The target is small ribosomal subunit protein bS6 from an Anaerolineae bacterium.

Target sequence: MNEYELVFIIQPNADEARQAAVKERVAAYIAANGGEVTNMRDWGMRRLAYPIRKMSSGFYVITRFRLAPNAVAGLQRELRLNEDVLRGLIVRSDEVAAPAQ

Starting nanobody, numbered sequentially along the chain: EVQLVESGGGQVETGGSLRLSCQASGSKFPIIVMAWFRQRPGKEREFVATIGISEGTPTYGSSVKGRFTISRDNAKSTVYLQMNSLKPEDTAVYYCYALDGGRSSWGQGTQVTVSS

Modelled complex:
Amino acid sequence: MNEYELVFIIQPNADEARQAAVKERVAAYIAANGGEVTNMRDWGMRRLAYPIRKMSSGFYVITRFRLAPNAVAGLQRELRLNEDVLRGLIVRSDEVAAPAQ
Amino acid sequence: EVQLVESGGGQVETGGSLRLSCQASGSKFPIIVMAWFRQRPGKEREFVATIGISEGTPTYGSSVKGRFTISRDNAKSTVYLQMNSLKPEDTAVYYCYALDGGRSSWGQGTQVTVSS
Repeated sequence: MNEYELVFIIQPNADEARQAAVKERVAAYIAANGGEVTNMRDWGMRRLAYPIRKMSSGFYVITRFRLAPNAVAGLQRELRLNEDVLRGLIVRSDEVAAPAQ
Repeated sequence: EVQLVESGGGQVETGGSLRLSCQASGSKFPIIVMAWFRQRPGKEREFVATIGISEGTPTYGSSVKGRFTISRDNAKSTVYLQMNSLKPEDTAVYYCYALDGGRSSWGQGTQVTVSS
């Protein structure tokens, strides 16, 4: 298990129920693959650095979780396939670039 | 801090049914999901089912899909797990899980035993 941080951006026109549905699916994927969400926080509506699908803003959610490395690609795929998700970025939060010391 | 209390566990014959309940209390934030996990003897905890509190959309683990149904009663802050066509492999401690807007919480677990 590695520790990760996911920042995902929900399209700005999704109402509260659709926002909740995206969070539910992210949590369900992580749990179904033997992981655990440790924290999930809304950062709220923010302007994007550049438009995505002609949207200039989005609703940011930051998630910390544990997951096996071989399940991470599937999470990225789940985010990409969700029509309400503009972007998702997963970074490892328990690893430095050269941990092999 | 969400407190979760499971109930409804017990012993049942193969092919039988049980209904688990989990009541949540004390949450200061909106609950996002509630879920059921289980830990079989000698195994790691595994996912069973989850339901979103806003949309009510369920998701199931592959080993229980078609046999188990998760549902909710938002007025009582309670989720249920209807377990049908039970098999000896379903013998486990079943744990309730909730994620609110800040953190996850776990119940104490309820034992389900399915005899052959």

All structures and binding effects described here are computed predictions rather than experimental measurements.

The first variant changes Val33 to Arg in the binder's CDR1, where valine rests against target Glu24. With this replacement, predicted binding appears greatly diminished. No reliable bound arrangement emerges. Arginine might seem a natural partner for glutamate, but its long, charged side chain probably does not fit here. The starting design remains the template, the design on which the next variant is built.

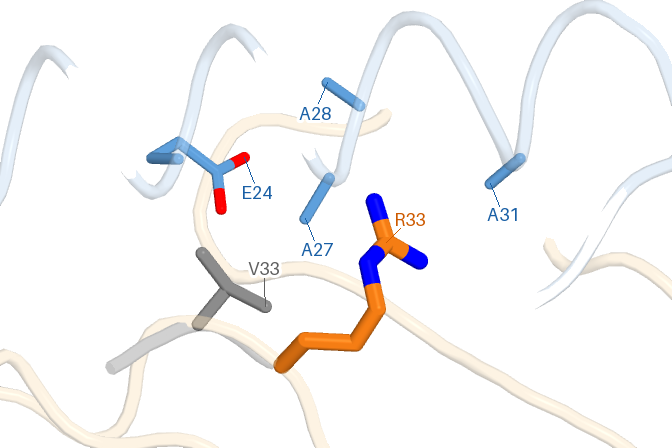
Val33 to Arg, with the old side chain in gray, the new one in orange, and target Glu24, Ala27, Ala28 and Ala31 in blue. In every panel, a dashed line is a polar contact in that particular model; only those that persist from model to model count as bonds in the text.

The next variant combines Gly52 to Asn, Glu55 to Trp, Thr57 to Asp and Leu99 to Ala. In the template, the Gly52 backbone hydrogen-bonds to target Glu24, which Thr57 grazes; Glu55 lies against target Ala17 and Ala21, and Leu99 against target Val37 and Met40. The combination is worth a look, because it is predicted to impair binding severely. The complex cannot be modelled with confidence, and no single replacement can be blamed.

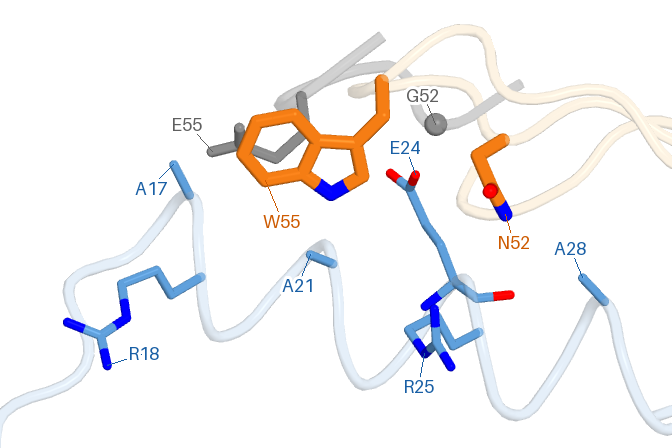
Glu55 to Trp and Gly52 to Asn, near target Ala17, Ala21 and Glu24.

Gly52 to Trp alters only the CDR2 glycine whose backbone bonds to target Glu24. When binding is computed, the result is a large loss relative to the template. The variant finds no convincing placement, which suggests that a site occupied by the smallest residue lacks room for the largest.

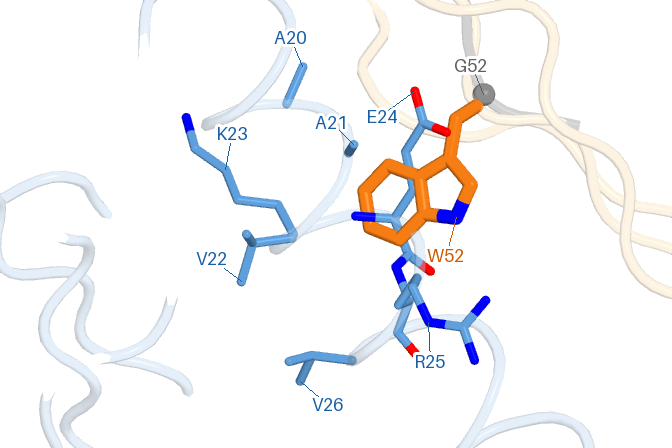
Gly52 to Trp, overlaid on the template's pose beside target residues Ala20 through Val26.

Arg103 to Asn changes a CDR3 residue that only brushes target Thr38. Should this replacement be made, recognition of the target is expected to improve greatly. Asn103 hydrogen-bonds to target Asn39, binder Gly102 gains a backbone-to-backbone hydrogen bond with target Met40, and binder Ile32 now reaches that methionine too. The shorter, neutral side chain may let the loop settle along the target's strand. This variant becomes the template.

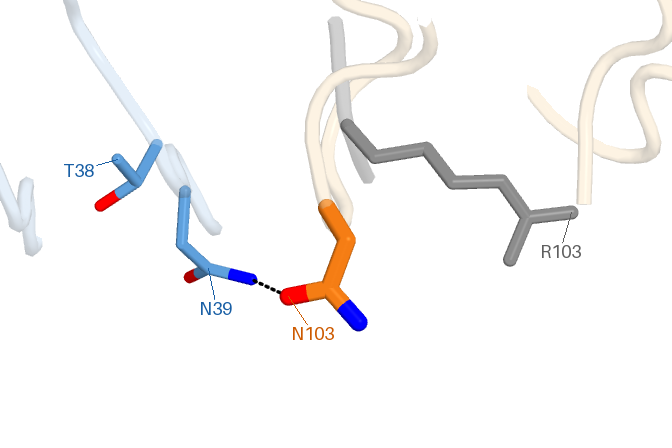
Arg103 to Asn, with target Thr38 and Asn39.

Val33 to Ile, Gly52 to Asn, Tyr97 to Ala and Leu99 to Phe come together. Val33 contacts target Glu24 and Ala27, Gly52 now only skims Glu24, Tyr97 hydrogen-bonds to the backbone of target Val37, and Leu99 covers target Val37, Asn39 and Met40. In their presence, modelled binding appears much weaker. No dependable complex results. Losing the tyrosine's bond or crowding the interface could contribute, but these effects cannot be separated.

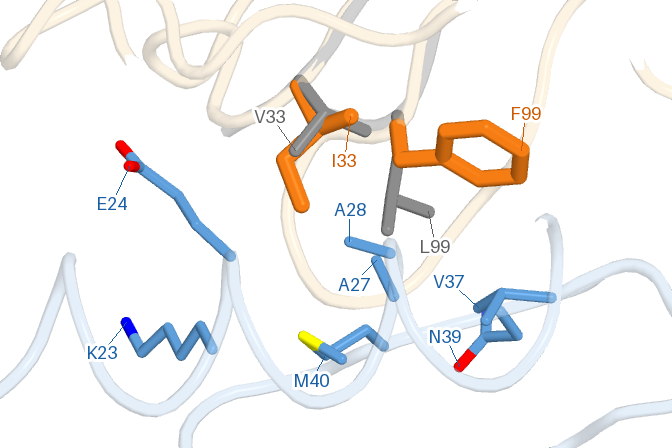
Leu99 to Phe and Val33 to Ile, overlaid on the template's pose near target Glu24, Ala27, Val37 and Met40.

Ile32 to Tyr replaces a CDR1 side chain lying against target Lys23 and Met40. It merits a look, because it sharply impairs predicted binding. Tyr32 contacts target Ala20 and Lys23 and hydrogen-bonds to the lysine, while binder Ser54 gains a bond to target Glu24. The Met40 contact disappears, so the new bonds may not repay the lost hydrophobic packing in this template.

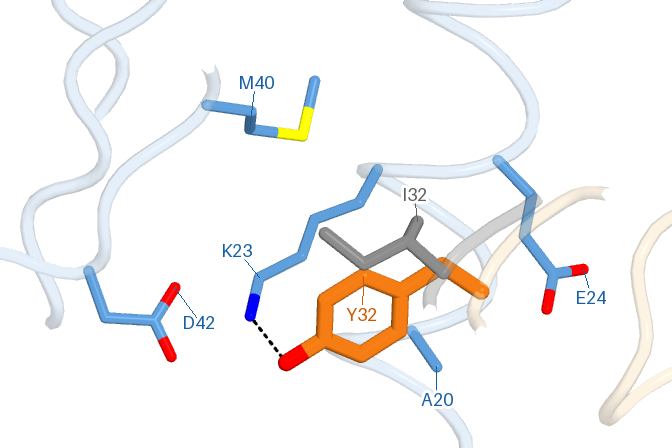
Ile32 to Tyr, with target Ala20, Lys23 and Met40.

Ile53 to Glu affects a CDR2 residue whose backbone hydrogen-bonds to target Glu24. Binding is modelled for this variant, and the result is a large loss against the template. Glu53 keeps only a marginal contact with Glu24. Repulsion between the two negative side chains is a plausible cause.

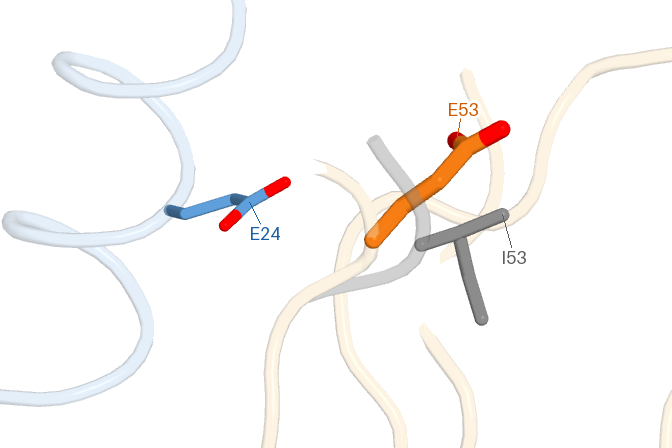
Ile53 to Glu, beside target Glu24.

Val33 to Ile adds a carbon to the side chain that meets target Glu24 and Ala27. If it is made, recognition of the target is predicted to improve. Ile33 keeps the same partners, while binder Leu99 loses its contact with target Asn39. The contacts do not explain the gain, though a slightly larger branched residue may fill the space against the helix better. Ile33 joins Asn103 in the template.

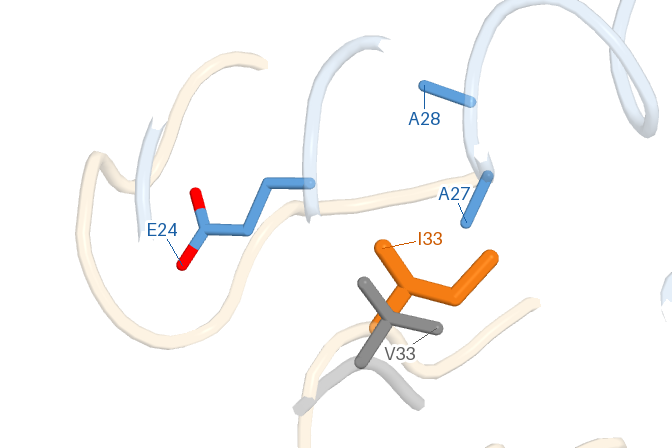
Val33 to Ile, with target Glu24, Ala27 and Ala28.

Another variant carries Ile32 to Tyr, Ile53 to Met, Leu99 to Val and Asn103 to Pro. Beforehand, Ile32 touches target Lys23, Glu24 and Met40, the Ile53 backbone bonds to Glu24, Leu99 meets target Val37 and Met40, and Asn103 bonds to target Asn39. With these replacements present, predicted binding appears enhanced, and all four enter the template.

Tyr32 hydrogen-bonds to target Lys23 while keeping the isoleucine's partners, this time including Met40. Val99 spans target Ala27, Val37 and Met40, whereas Met53 and Pro103 give up their predecessors' hydrogen bonds. Binder Ile33, Phe37 and Tyr97 gain packing against target Ala28, Ala31 and Glu36, respectively. A closer overall fit may be responsible, but no replacement earns the credit alone. The contrast with the lone Tyr32 variant suggests that a residue's value depends on its neighbours.

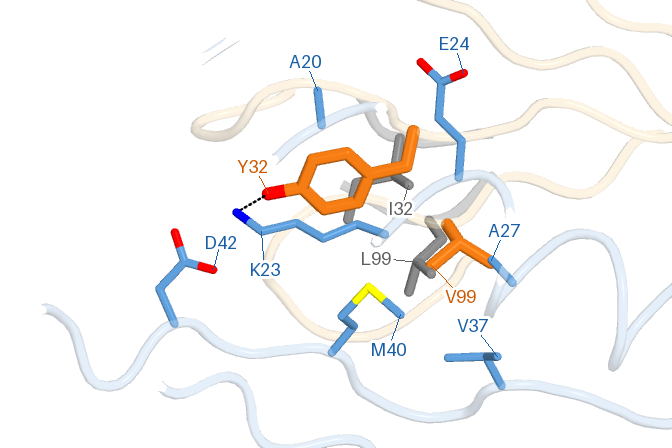
Ile32 to Tyr and Leu99 to Val, with target Lys23, Ala27, Val37 and Met40.

Next come Ile33 to Tyr, Ser54 to Lys, Tyr97 to Met and Gly102 to Tyr. Ile33 sits against target Glu24, Ala27 and Ala28, and Tyr97 against target Glu36 while bonding to Val37. The backbones of Ser54 and Gly102 bond to target Glu24 and Met40, respectively. This set deserves attention, because it is expected to weaken binding greatly. Its placement on the target is uncertain; oversized rings at 33 and 102, or the missing Tyr97 hydroxyl, could be at fault.

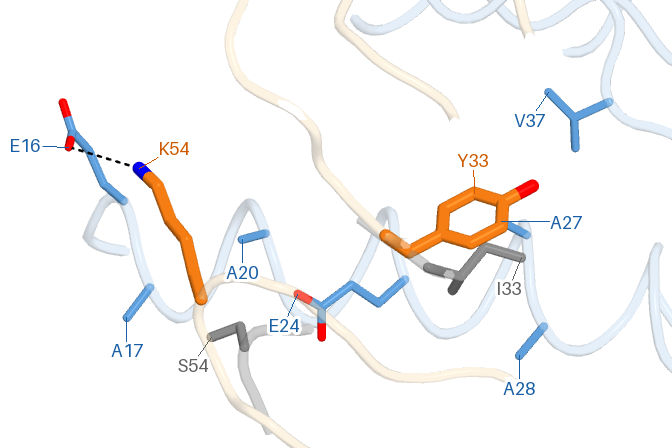
Ile33 to Tyr and Ser54 to Lys, near target Ala20, Glu24, Ala27 and Ala28.

Ile33 to Met, Tyr97 to Thr, Gly101 to Glu and Pro103 to Ser alter the same helix and strand contacts at 33 and 97, plus two light ones: Gly101 with target Met40 and Arg41, and Pro103 with target Thr38 and Asn39. Computed binding shows a large loss relative to the template. There is no trustworthy structure to explain it, although threonine is probably too short to reproduce the tyrosine's hydrogen bond.

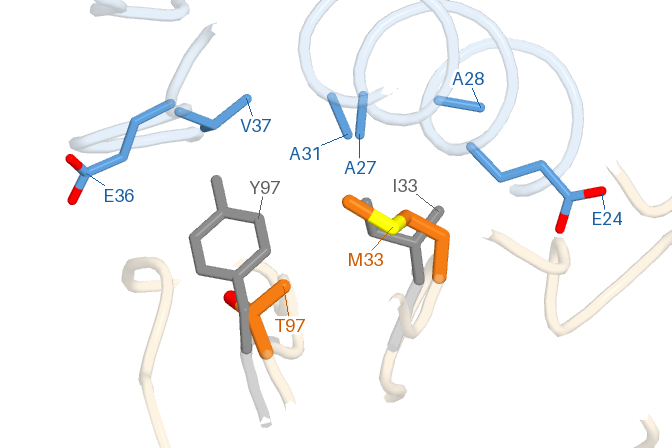
Ile33 to Met and Tyr97 to Thr, near target Ala27, Ala28, Glu36 and Val37.

Gly101 to Arg adds a long side chain where CDR3 skims target Met40 and Arg41. Should it be made, predicted recognition will continue essentially unaltered. Arg101 forms a salt bridge with target Asp42 but also approaches the positive target Lys23, so attraction and repulsion may cancel. The template keeps Gly101.

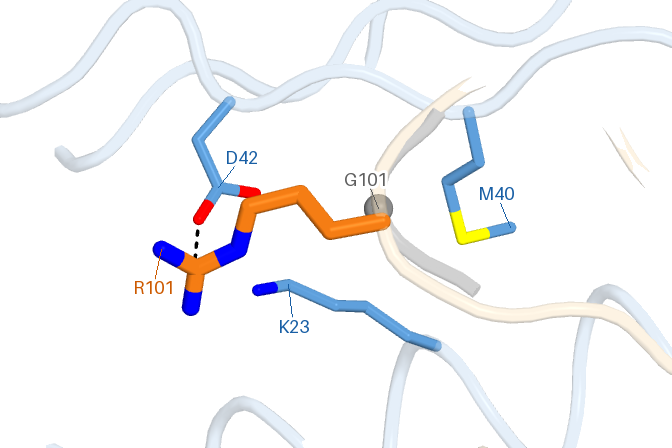
Gly101 to Arg, with target Lys23, Met40 and Asp42.

Ser54 to Phe changes a residue that holds target Glu24 through its backbone. In the presence of phenylalanine, modelled binding appears about the same. The backbone bond survives and the ring meets target Ala20. Binder Glu55 and Thr59 gain packing with target Glu24 and Ala32, while binder Thr50 loses target Ala28. This looks like an even trade, and Ser54 stays.

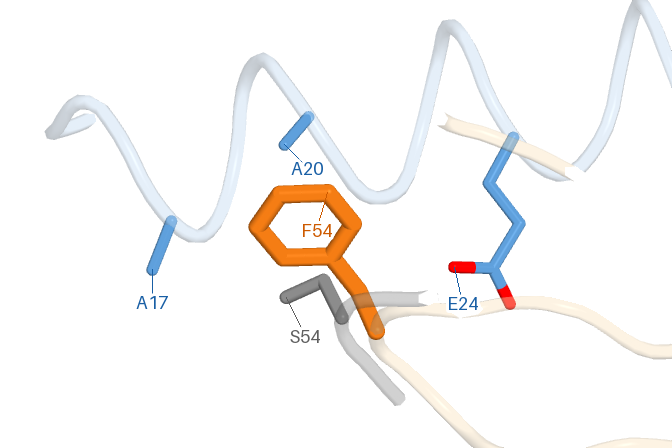
Ser54 to Phe, with target Ala17, Ala20 and Glu24.

Thr50 to Trp is combined with Ser54 to Phe, Tyr97 to Met and Pro103 to Met. Thr50 rests on target Ala28, Ser54 bonds to target Glu24, Tyr97 engages target Glu36 and Val37, and Pro103 grazes target Thr38 and Asn39. The variant is worth examining, because it badly impairs predicted binding. No credible complex is obtained. Since Phe54 is tolerated alone, likelier causes include tryptophan crowding the helix and the removal of Tyr97.

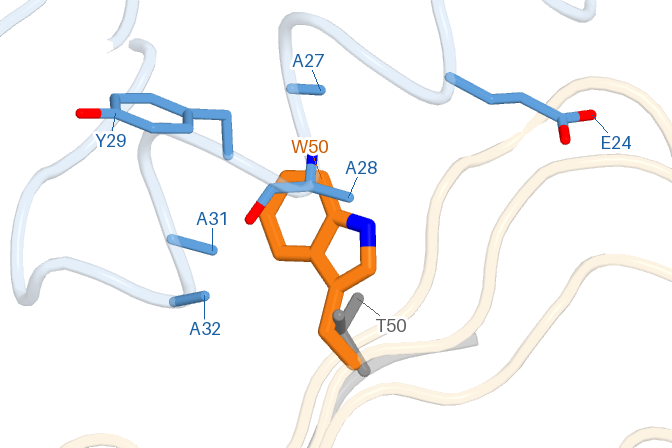
Thr50 to Trp, overlaid on the template's pose near target Ala28, Ala31 and Ala32.

Asp100 to Ala removes a CDR3 charge that lies at the edge of target Met40. Binding is computed, and the result is rough parity with the template. Ala100 is just as peripheral, suggesting that this side chain contributes little. Asp100 is retained.

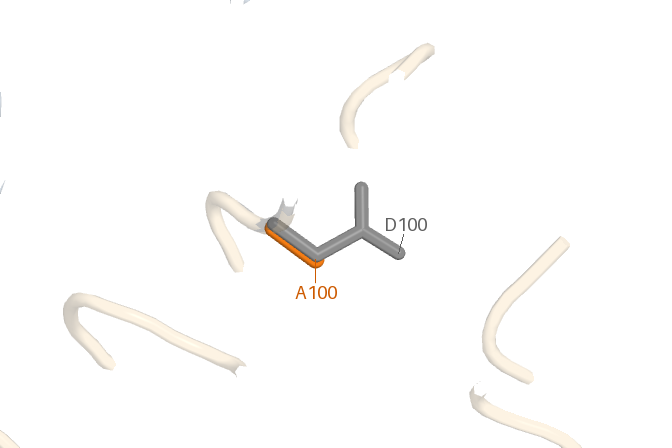
Asp100 to Ala, with no target residue near enough to be drawn.

Ser54 to Phe, Asp100 to Gly, Gly101 to Arg and Pro103 to Ile change a backbone partner of target Glu24 and three residues loosely bordering target Thr38 through Arg41. If they are made, recognition is expected to stay much as it is. Phe54 keeps the backbone bond and meets target Ala20, and Arg101 pairs with target Asp42. Binder Phe37 and Glu55 gain packing with target Gly34 and Glu24. However, Ile103 has no lasting contact and Val99 loses target Met40, perhaps offsetting the gains. The template is unchanged.

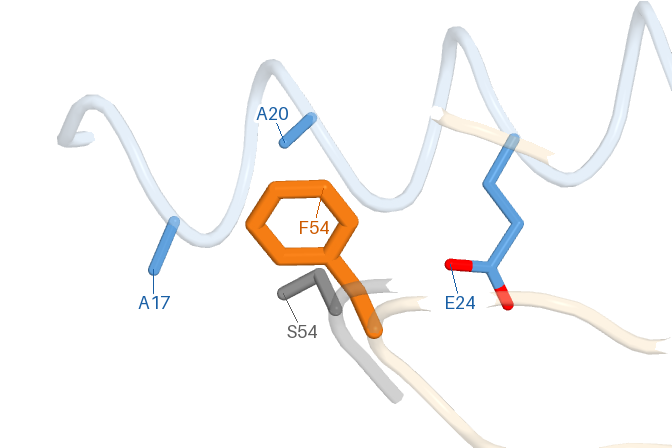
Ser54 to Phe in the combined variant, with target Ala17, Ala20 and Glu24.

Ile33 to Asp, Thr50 to Trp, Met53 to Arg and Glu55 to Met all face the target's helix. There, Ile33 covers Glu24, Ala27 and Ala28, Thr50 meets Ala28, and Met53 brushes Glu24. Glu55 touches target Ala21 and bonds through its backbone to Glu24, despite their like charges. With these replacements, predicted binding appears greatly diminished. The bound arrangement is unresolved, but a buried charge at 33 and bulk at 50 would plausibly suit this alanine-rich surface poorly.

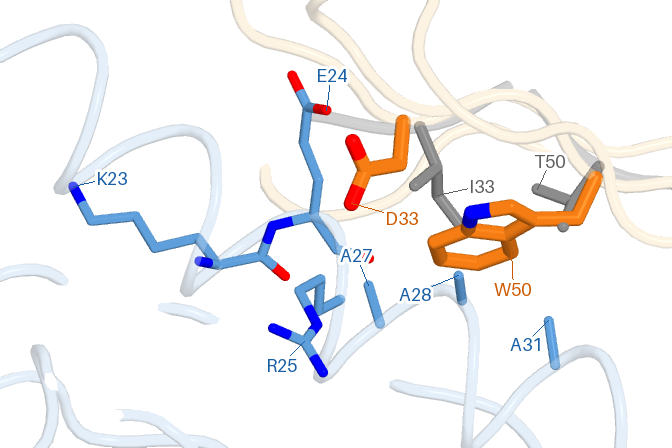
Ile33 to Asp and Thr50 to Trp, overlaid on the template's pose near target Glu24, Ala27 and Ala28.

The best design overall carries Ile32 to Tyr, Val33 to Ile, Ile53 to Met, Leu99 to Val and Arg103 to Pro, the last by way of Asn. It is predicted to bind far better than the starting nanobody, with a confidently modelled interface.

Final sequence: EVQLVESGGGQVETGGSLRLSCQASGSKFPIYIMAWFRQRPGKEREFVATIGMSEGTPTYGSSVKGRFTISRDNAKSTVYLQMNSLKPEDTAVYYCYAVDGGPSSWGQGTQVTVSS

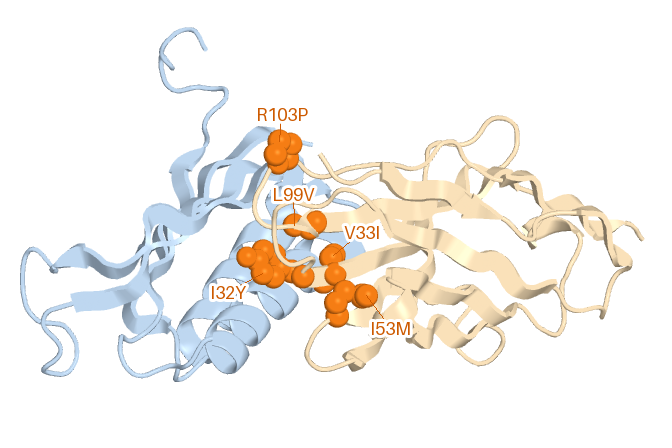
The whole final complex, with the target in pale blue, the binder in pale orange and side chains that differ from the start as orange spheres.

Against this target, the predictions favor compact, largely hydrophobic packing on the helix, together with hydrogen bonds to the neighbouring strand's backbone. On the helix, binder position 33 prefers a branched aliphatic residue, Ile over Val, while Thr50, Phe37 and Phe47 cover target Ala28, Ala31 and Ala32. The backbones of binder residues 54 and 55 hold target Glu24, with either Ser or Phe acceptable at 54. Binder Tyr32 and Val99 link the helix to target Met40, although the tyrosine is favored only alongside its accompanying replacements. Along target Glu36 through Met40, the interface rests on aromatic hydrogen bonders at binder Tyr97 and Trp106 and on small residues at Gly102 and Ser104. At 103, Asn is favored over Arg, and Pro serves in the final combination.

The predictions argue against Arg at binder position 33, bulk at 52 and a negative charge at 53. Trp at 50 and replacements of Tyr97 also look risky, though they appear only in combinations. Extra contacts at the rim, such as a ring at 54 or a salt bridge from 101, bring no clear predicted benefit.